The target is a LysR family transcriptional regulator substrate-binding protein from Lactobacillus intestinalis.

Target sequence: MPLYNEEIIGITRKDHPLTQYPQVSLTDLLPYHLITYFSQTSIGKKITSTFLNYNSNLSIAGEGNDELSLATQVLANDVVGIVVNNHFLDSFDIAKIKINLPKNTRTVFLAYNPKVKMSQSIQLLINLMNKNKA

Starting minibinder sequence: SELEFLIDLFAAAGRVVRDAKARGTATPEWLRQMKAAAEGIPSEFQYDDPEYKFQYRRLIDAINQ

Here is the predicted structure of the unmutated complex.
């Protein structure tokens, strides 16, 4: 059971063709250039490997540090951002695209790791994160 | 690994803080508690890793902002 879950979504300009669908598949993303978190980051590696393992023909590159940087690039270019869903994104003039992902790839999550010492600080932080979930 | 878990934890916590501020649910008390919990982690887990340091700093900055 995960300690904390996050949803992976697409982001586009509001006039993007993908906005016409209630959700899209990874196959629907093949015509488009996808940008996500830098590939040297833990989350960037997870997203990029997940997408390329699904289909190695997907055009995906790590281009940003965070949702802000990626949203800015999405507004400036004809690209699709692959990001963690966040209400901070609501301040941008972008569309959120629901992606139909396999269950184990739809969320970025923290899972119990028996190699990790679960200190009081770690437990408190996770509990506080869950208390403020939307 | 422990390092990757902590990196992921700091990054996720930073997103939670930014999300909570955007929703108007980041009360001063909750932010103080988040900061205290976050600051306890480097005293127990001392890594000289650029992403670890970066994500920790970003979390603290998000809280203080």
């Amino acid at each position: 059971m995960p300690l904390y879950n996050e949803e992976i979504i697409g982001i586009t300009r509001k006039d993007h063709p993908l906005t016409q669908y209630p959700q899209v598949s990874l196959t629907d993303l093949l015509p488009y250039h996808l940008i996500t978190y830098f590939s040297q980051t833990s989350i960037g590696k997870k997203i990029t490997s997940t997408f390329l393992n699904y289909n190695s023909n997907l055009s995906i590159a790590g281009e940003g540090n965070d949702e802000l940087s990626l949203a800015t690039q999405v507004l400036a270019n004809d690209v699709v951002g692959i990001v963690v869903n966040n209400h901070f994104l609501d301040s941008f003039d972008i569309a959120k695209i629901k992606i139909n992902l396999p269950k184990n790839t739809r969320t970025v999550f923290l899972a119990y790791n028996p190699k990790v010492k679960m200190s009081q600080s770690i437990q408190l932080l996770i509990n506080l994160m869950n208390k403020n979930k939307a | 690994s422990e390092l990757e878990f902590l990196i992921d934890l700091f990054a996720a916590a930073g997103r939670v803080v930014r999300d909570a501020k955007a929703r108007g649910t980041a009360t001063p008390e909750w932010l103080r508690q988040m900061k205290a919990a976050a600051e306890g982690i480097p005293s127990e887990f001392q890594y000289d890793d650029p992403e670890y340091k970066f994500q920790y700093r970003r979390l603290i900055d998000a809280i203080n902002q």

All structures and binding outcomes here are computed predictions, not laboratory measurements.

Does D19E/A26G/Q33E/M34A leave the binder's predicted affinity intact?

Result: No, predicted affinity drops, so the starting design remains the baseline, the best design so far. The longer E19 still touches target N86 and H87 but loses its hydrogen bonds to H87. A34 gives up most of methionine's packing against target L125, L128 and M129. G26 loses a glancing contact with target N132, while E33 stays against target L128. Either the lost bonds or the lost packing could explain the drop.

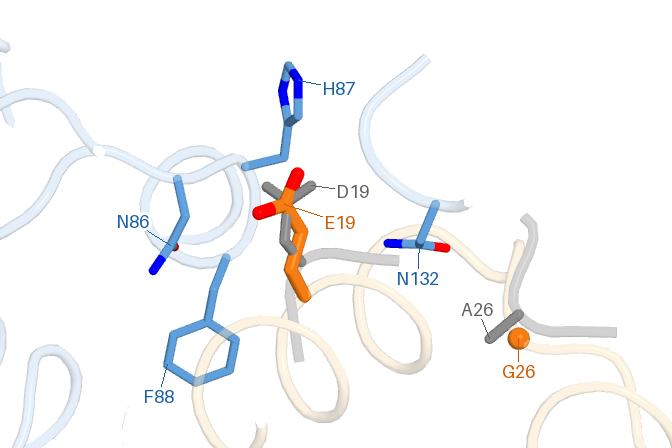
D19E and A26G near target N86, H87 and N132, with old side chains in gray, new ones in orange and target residues in blue. Only one of the repeated predictions is pictured each time, with dashes for its possible hydrogen bonds; the text counts only contacts that most of the models share.

Is the R15M/F45Y mutant predicted to be the better binder?

Result: No, it is predicted to be far worse. Binder R15 forms a salt bridge with target E6 and lies against target E67 and V84. Methionine keeps the V84 contact but lets go of both glutamates. Binder Y45 gains hydrogen bonds to the target backbone at K117 and S119, which makes the missing positive charge the likelier cause.

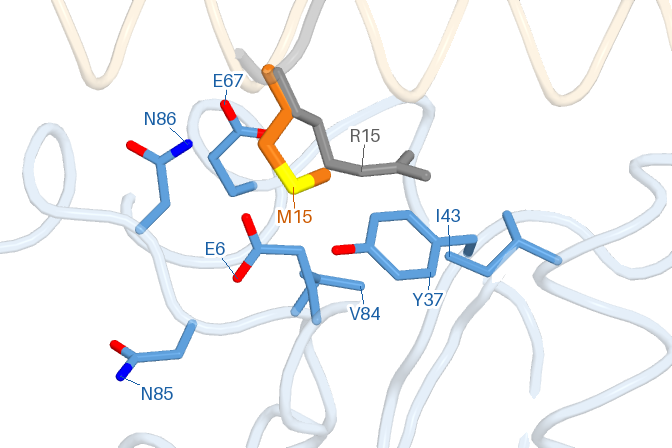
R15M among target E6, E67, V84 and N86.

In short, what is the expected effect of R23K/I41V on binding?

Result: Essentially none is expected, and the baseline stays. K23 keeps arginine's contact with target H87 and its hydrogen bond to the backbone of target N132, though it loses the N132 side chain and A134. The smaller V41 touches target S121 but no longer I122. Both positions seem to tolerate a conservative replacement.

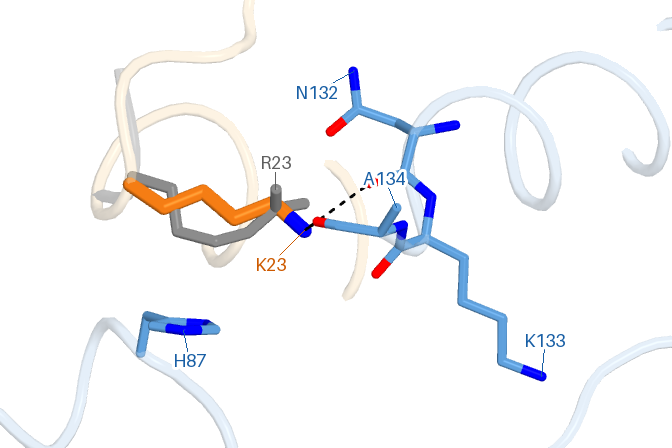
R23K beside target H87, N132 and A134.

Does predicted affinity survive A13Q/E51D?

Result: No, it drops. Q13 meets target L125 and M129 as alanine does, but nearby binder L9 loses contact with target I126 and M129. A larger, polar side chain may disturb this greasy patch. The shorter D51 also falls out of reach of target T41, so either replacement could be responsible.

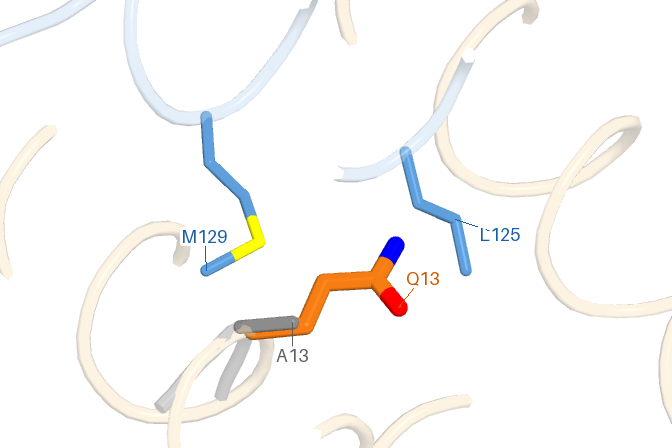
A13Q with target L125 and M129.

Is E2I/L9A predicted to bind better than the baseline?

Result: No, it is predicted to bind worse. Binder L9 nestles among target L110, I122, L125, I126 and M129, whereas alanine only grazes L110 and M129. I2 keeps target V116 and adds K115, but that apparently cannot make up for an underfilled hydrophobic pocket.

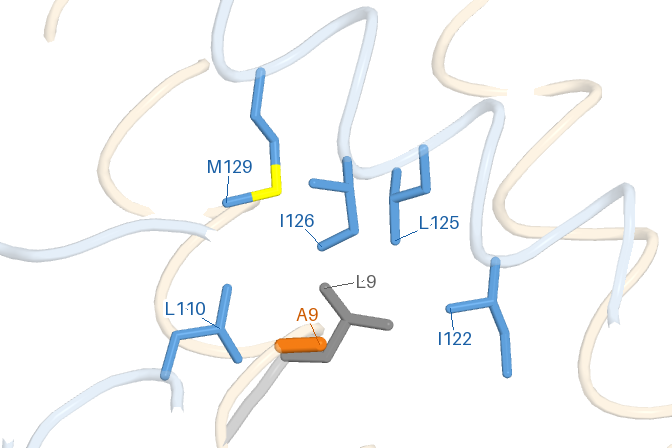
L9A among target L110, I122, L125, I126 and M129.

What should we expect E2Q/D19R to do to binding?

Result: It is expected to diminish binding. Q2 adds a hydrogen bond to the backbone of target K117. R19 trades its hydrogen bonds to target H87 for bonds to Y4 and the K133 backbone, plus a salt bridge with E6. Binder R15 meanwhile loses its own bridge to target E6, suggesting that the arginines compete. A new contact can come at the price of an existing one.

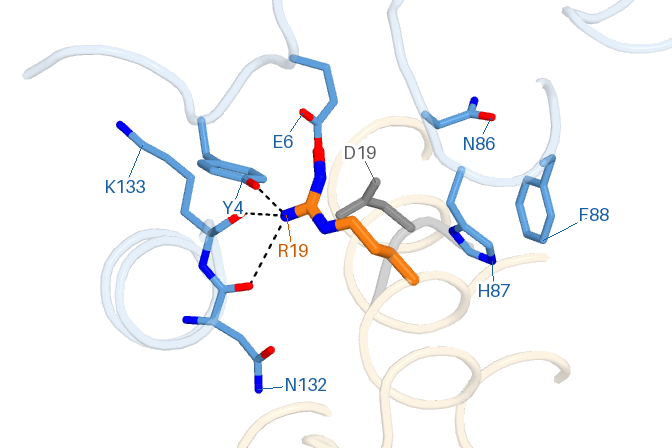
D19R with target Y4, E6, H87 and K133.

Does E2M/Q55R leave predicted affinity where it is?

Result: No, predicted affinity actually increases, and this mutant becomes the baseline. M2 lies along target K117 as well as V116, plausibly because methionine suits valine and the hydrocarbon stem of lysine. In the binder's third helix, R55 hydrogen-bonds to the backbone of target N65, where glutamine has no lasting partner. Either replacement, or both, could supply the gain.

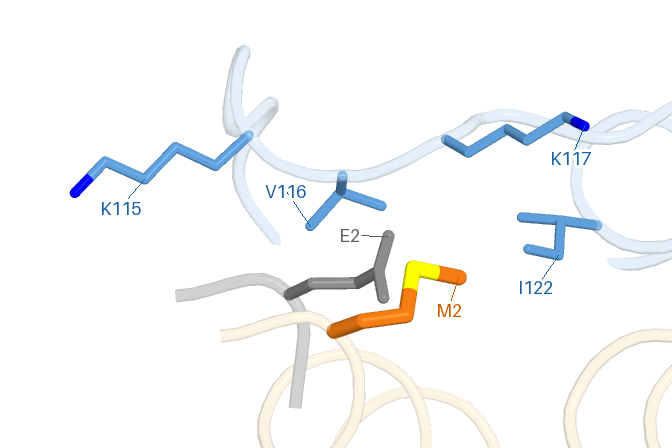
E2M beside target V116 and K117.

Is E4Q/A12Q predicted to be the better binder?

Result: No, it is predicted to be comparable and is not kept. Q12 settles against target Y4 and E6, where alanine makes only faint contact, and Q4 brushes target S42. There seems to be room at binder position 12, but no clear reward for filling it with glutamine.

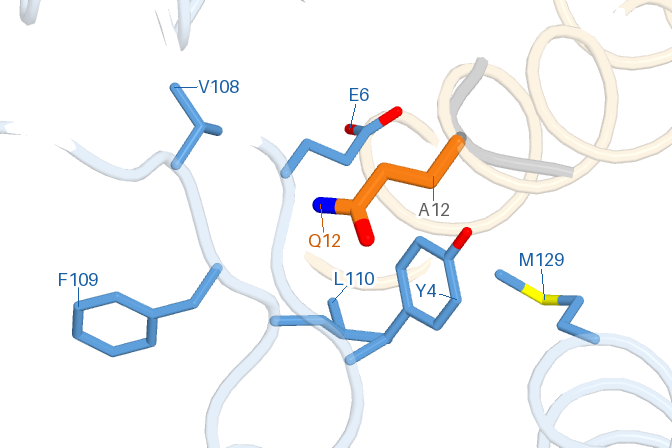
A12Q near target Y4, E6 and M129.

Briefly, how is D19S/R57Q expected to affect binding?

Result: It is expected to weaken binding. S19 still hydrogen-bonds to the side chain of target H87, but loses the bond to its backbone and the snug fit against N86 and H87. Binder position 57 has no persistent target contact before or after, which points to the missing aspartate as the likelier cause.

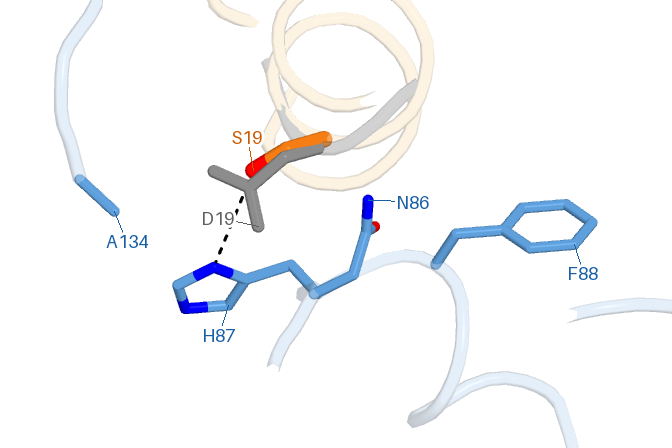
D19S beside target N86 and H87.

Does M2Q/F45Y leave predicted affinity intact?

Result: Yes, predicted affinity is about the same, and the baseline is unchanged. Q2 keeps target V116 and K117 and adds a hydrogen bond to the K117 backbone. Y45 holds target S119 and I122 while losing K117. Tyrosine looks tolerable here, which strengthens the suspicion that R15M drives the earlier R15M/F45Y loss.

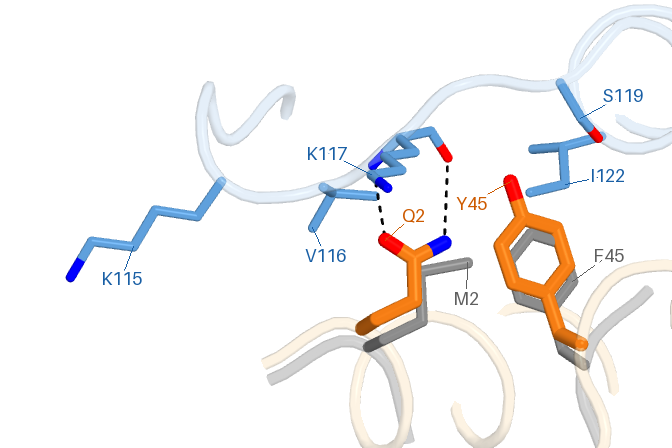
M2Q and F45Y with target V116, K117, S119 and I122.

Is R15M/I41M predicted to improve on the baseline?

Result: No, it is predicted to be far worse. M15 finds company in target Y4, Y37, E67 and V84, and M41 extends its reach to target L125. Yet the salt bridge to target E6 is gone, along with the hydrogen bond from the binder's backbone to target N86. Extra packing appears to be a poor substitute for these polar links.

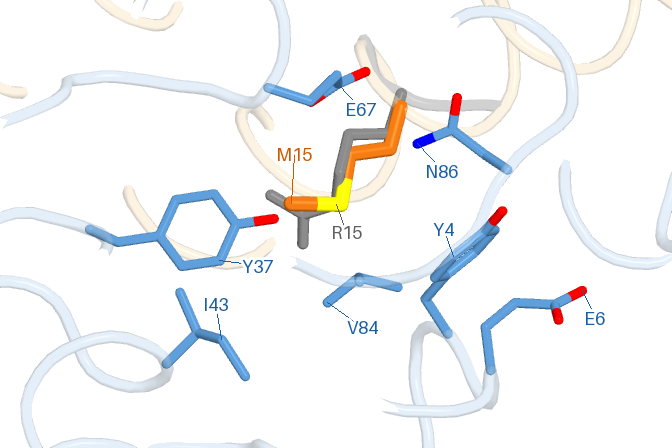
R15M among target Y4, E6, Y37, E67 and V84.

What is the expected effect of D8G/R15E/F45Y/R58L?

Result: It is expected to diminish binding sharply. G8 loses the hydrogen bond to target S42, while E15 and L58 lose the salt bridges to target E6 and D66, respectively. The binder shifts on the target, although Y45 still meets target S119 and I122. Putting a negative charge near the target's glutamates probably hurts, and glycine may loosen the helix, but these effects cannot be separated.

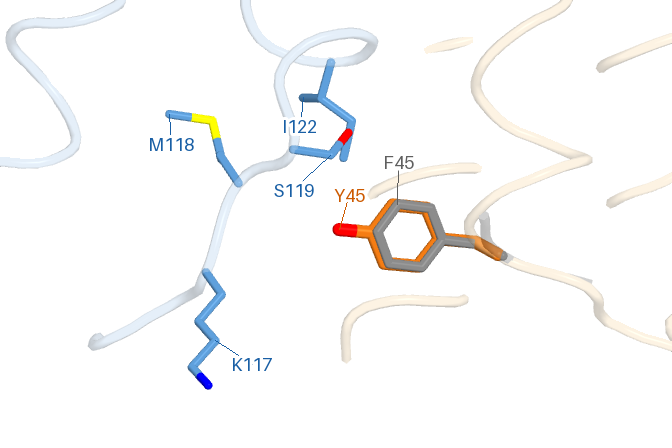
F45Y near target K117, S119 and I122, with the old binder overlaid on the new pose.

Does predicted affinity hold up under D19N/T25D?

Result: No, it drops steeply. N19 retains most of aspartate's contacts but not the hydrogen bond to the side chain of target H87. D25 keeps its backbone bond to target N132 and loses the one made by threonine's hydroxyl. These sites may need precisely matched donors and acceptors, though such modest contact changes do not fully explain so large a fall.

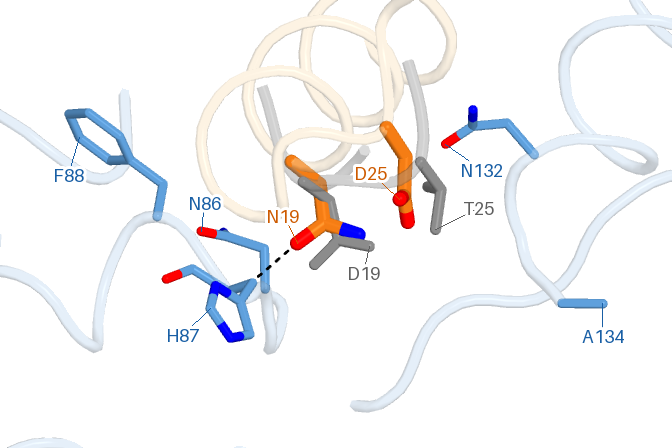
D19N and T25D with target N86, H87 and N132.

Is the R15M/E51R mutant predicted to be the stronger binder?

Result: No, it is predicted to be far weaker. Neither M15 nor R51 keeps a lasting hold on the target. The binder moves, and its F5 parts from target L3 and M118. Binder E51 only skims target T41 in the baseline, so losing R15's salt bridge is again the leading explanation.

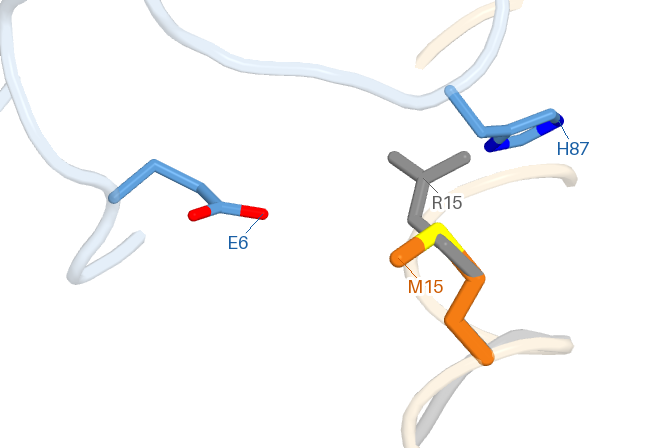
R15M with target E6 and H87, the old binder superimposed on the new pose.

What is M2D/D8Y expected to do to binding?

Result: It is expected to diminish binding greatly. D2 gains a hydrogen bond to target N113 but leaves K117, and Y8 bonds to target E6 in place of S42. Between them in the helix, binder F5 loses target L3, L110 and M118. The new polar contacts seem to come at the expense of more valuable hydrophobic packing.

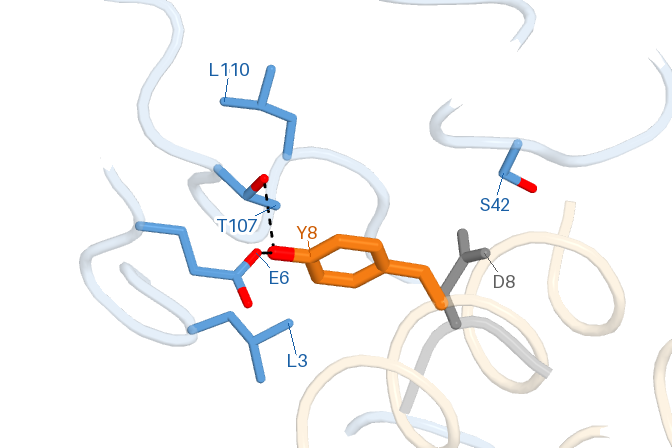
D8Y near target L3, E6, S42 and L110.

Does V16N/Q33E leave predicted affinity unchanged?

Result: No, predicted affinity rises, and both replacements join the baseline. N16 preserves valine's contacts with target Y4 and M129 while adding hydrogen bonds to Y4 and to the backbone at M129 and N132. E33 rests against target L128 just as glutamine does. The small amide finding polar partners is the likelier source of the gain, although V16N is not tested alone.

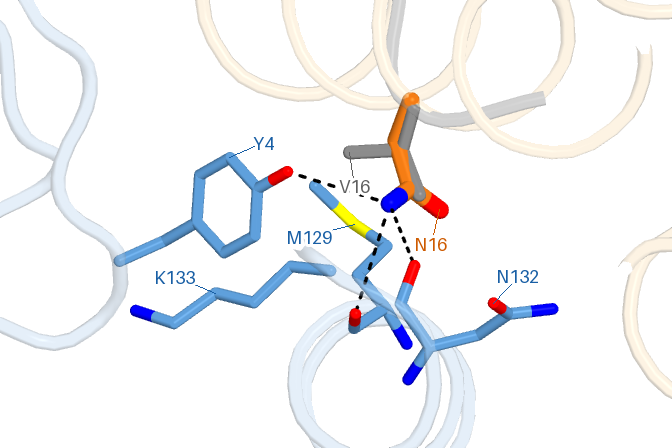
V16N among target Y4, M129 and N132.

Is A36K/G40S/F54W/L59A predicted to be the better binder?

Result: Yes, it is predicted to be better, and it becomes the baseline. W54 leans on target N65 as phenylalanine does, S40 only grazes target S121, and K36 and A59 have no regular target partner. Binder E51 gains a hydrogen bond to the backbone of target S42, while binder R55 loses its bond to target N65. The contacts do not clearly explain the improvement.

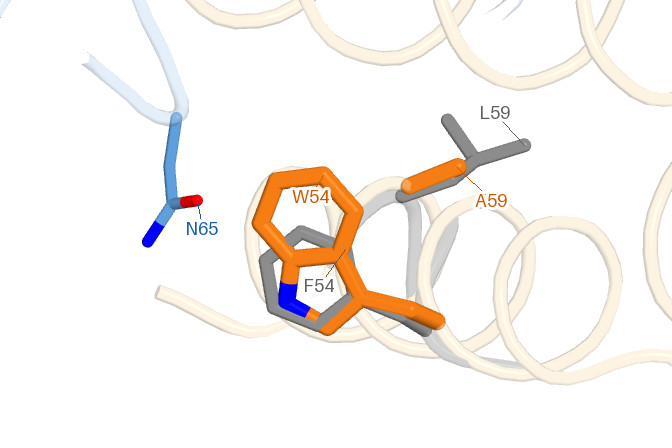
F54W and L59A, shown with target N65.

How is E4D/D19E/I41F/E44W expected to change binding?

Result: It is expected to weaken binding severely. E19 loses target N86 and H87, D4 slips away from target S42, and W44 exchanges hydrogen bonds to target S119 and S121 for contact with P114. F41 gains target M118 and L125, but the binder is displaced and its M2 leaves target V116 and K117. The bulkier side chains may not fit the original arrangement.

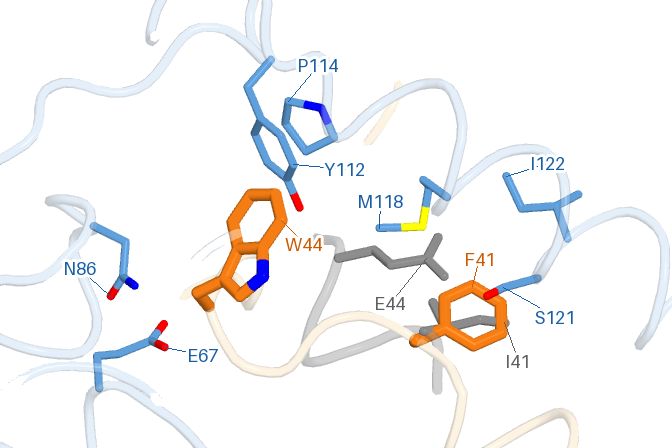
I41F and E44W near target P114, M118, S121 and I122, with the old binder overlaid on the new pose.

Does D19L/E33H leave predicted affinity intact?

Result: No, predicted affinity falls a long way. L19 touches target H87, but its side chain cannot hydrogen-bond. Nearby, binder R15 loses target E67 and N86, and binder R23 loses target H87. H33 keeps the contact with target L128, so disruption of the polar network around binder position 19 is the more plausible cause.

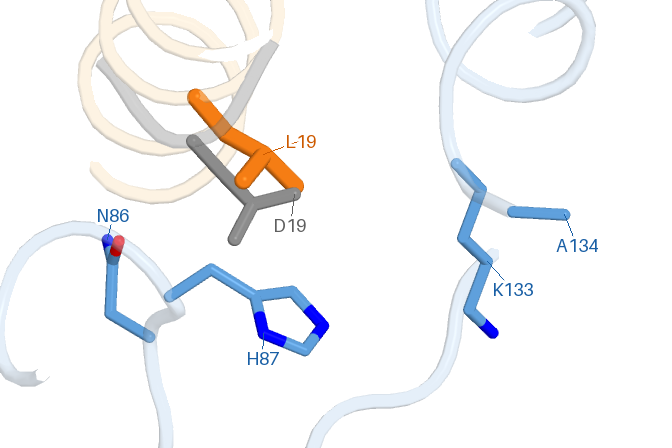
D19L beside target N86 and H87.

The best design overall comes from the A36K/G40S/F54W/L59A mutant. It carries E2M/V16N/Q33E/A36K/G40S/F54W/Q55R/L59A relative to the start and is predicted to bind far better, with a confidently modelled interface.

Final sequence: SMLEFLIDLFAAAGRNVRDAKARGTATPEWLREMKKAAESIPSEFQYDDPEYKWRYRRAIDAINQ

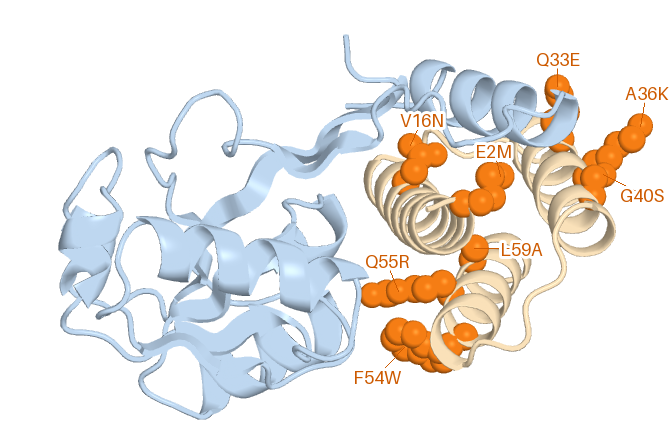
The whole final complex, with the target in pale blue, the binder in pale orange and side chains that differ from the start as orange spheres.

So what does this target want from a binder? The predictions favor a hydrophobic face flanked by well-matched polar groups. Binder F5 and L9 in the first helix, with M34, A37 and I41 in the second, cover the target surface around L110, I122, L125 and M129. Substantial nonpolar side chains appear to suit binder positions 5, 9 and 34, with a small one at 13.

On the polar side, the predictions most consistently favor binder R15, paired with target E6, and binder D19, hydrogen-bonded to target H87. Every mutant that replaces either fares worse, although each also carries other changes. Asparagine at binder position 16 appears useful because it adds hydrogen bonds without giving up packing. Around the edges, binder D8 engages target S42 and K46, binder T25 meets target N132, binder E44 bonds to target S119 and S121, and binder R18 and R58 pair with target E67 and D66.

The predictions leave some freedom at binder positions 2, 12, 23, 41 and 45, where certain replacements make little difference. They argue against removing the charge at 15, substituting even a close relative for the aspartate at 19, shrinking the side chains at 9 or 34, or adding bulk at 8 or 44. New contacts look most promising when they leave this core of the interface in place.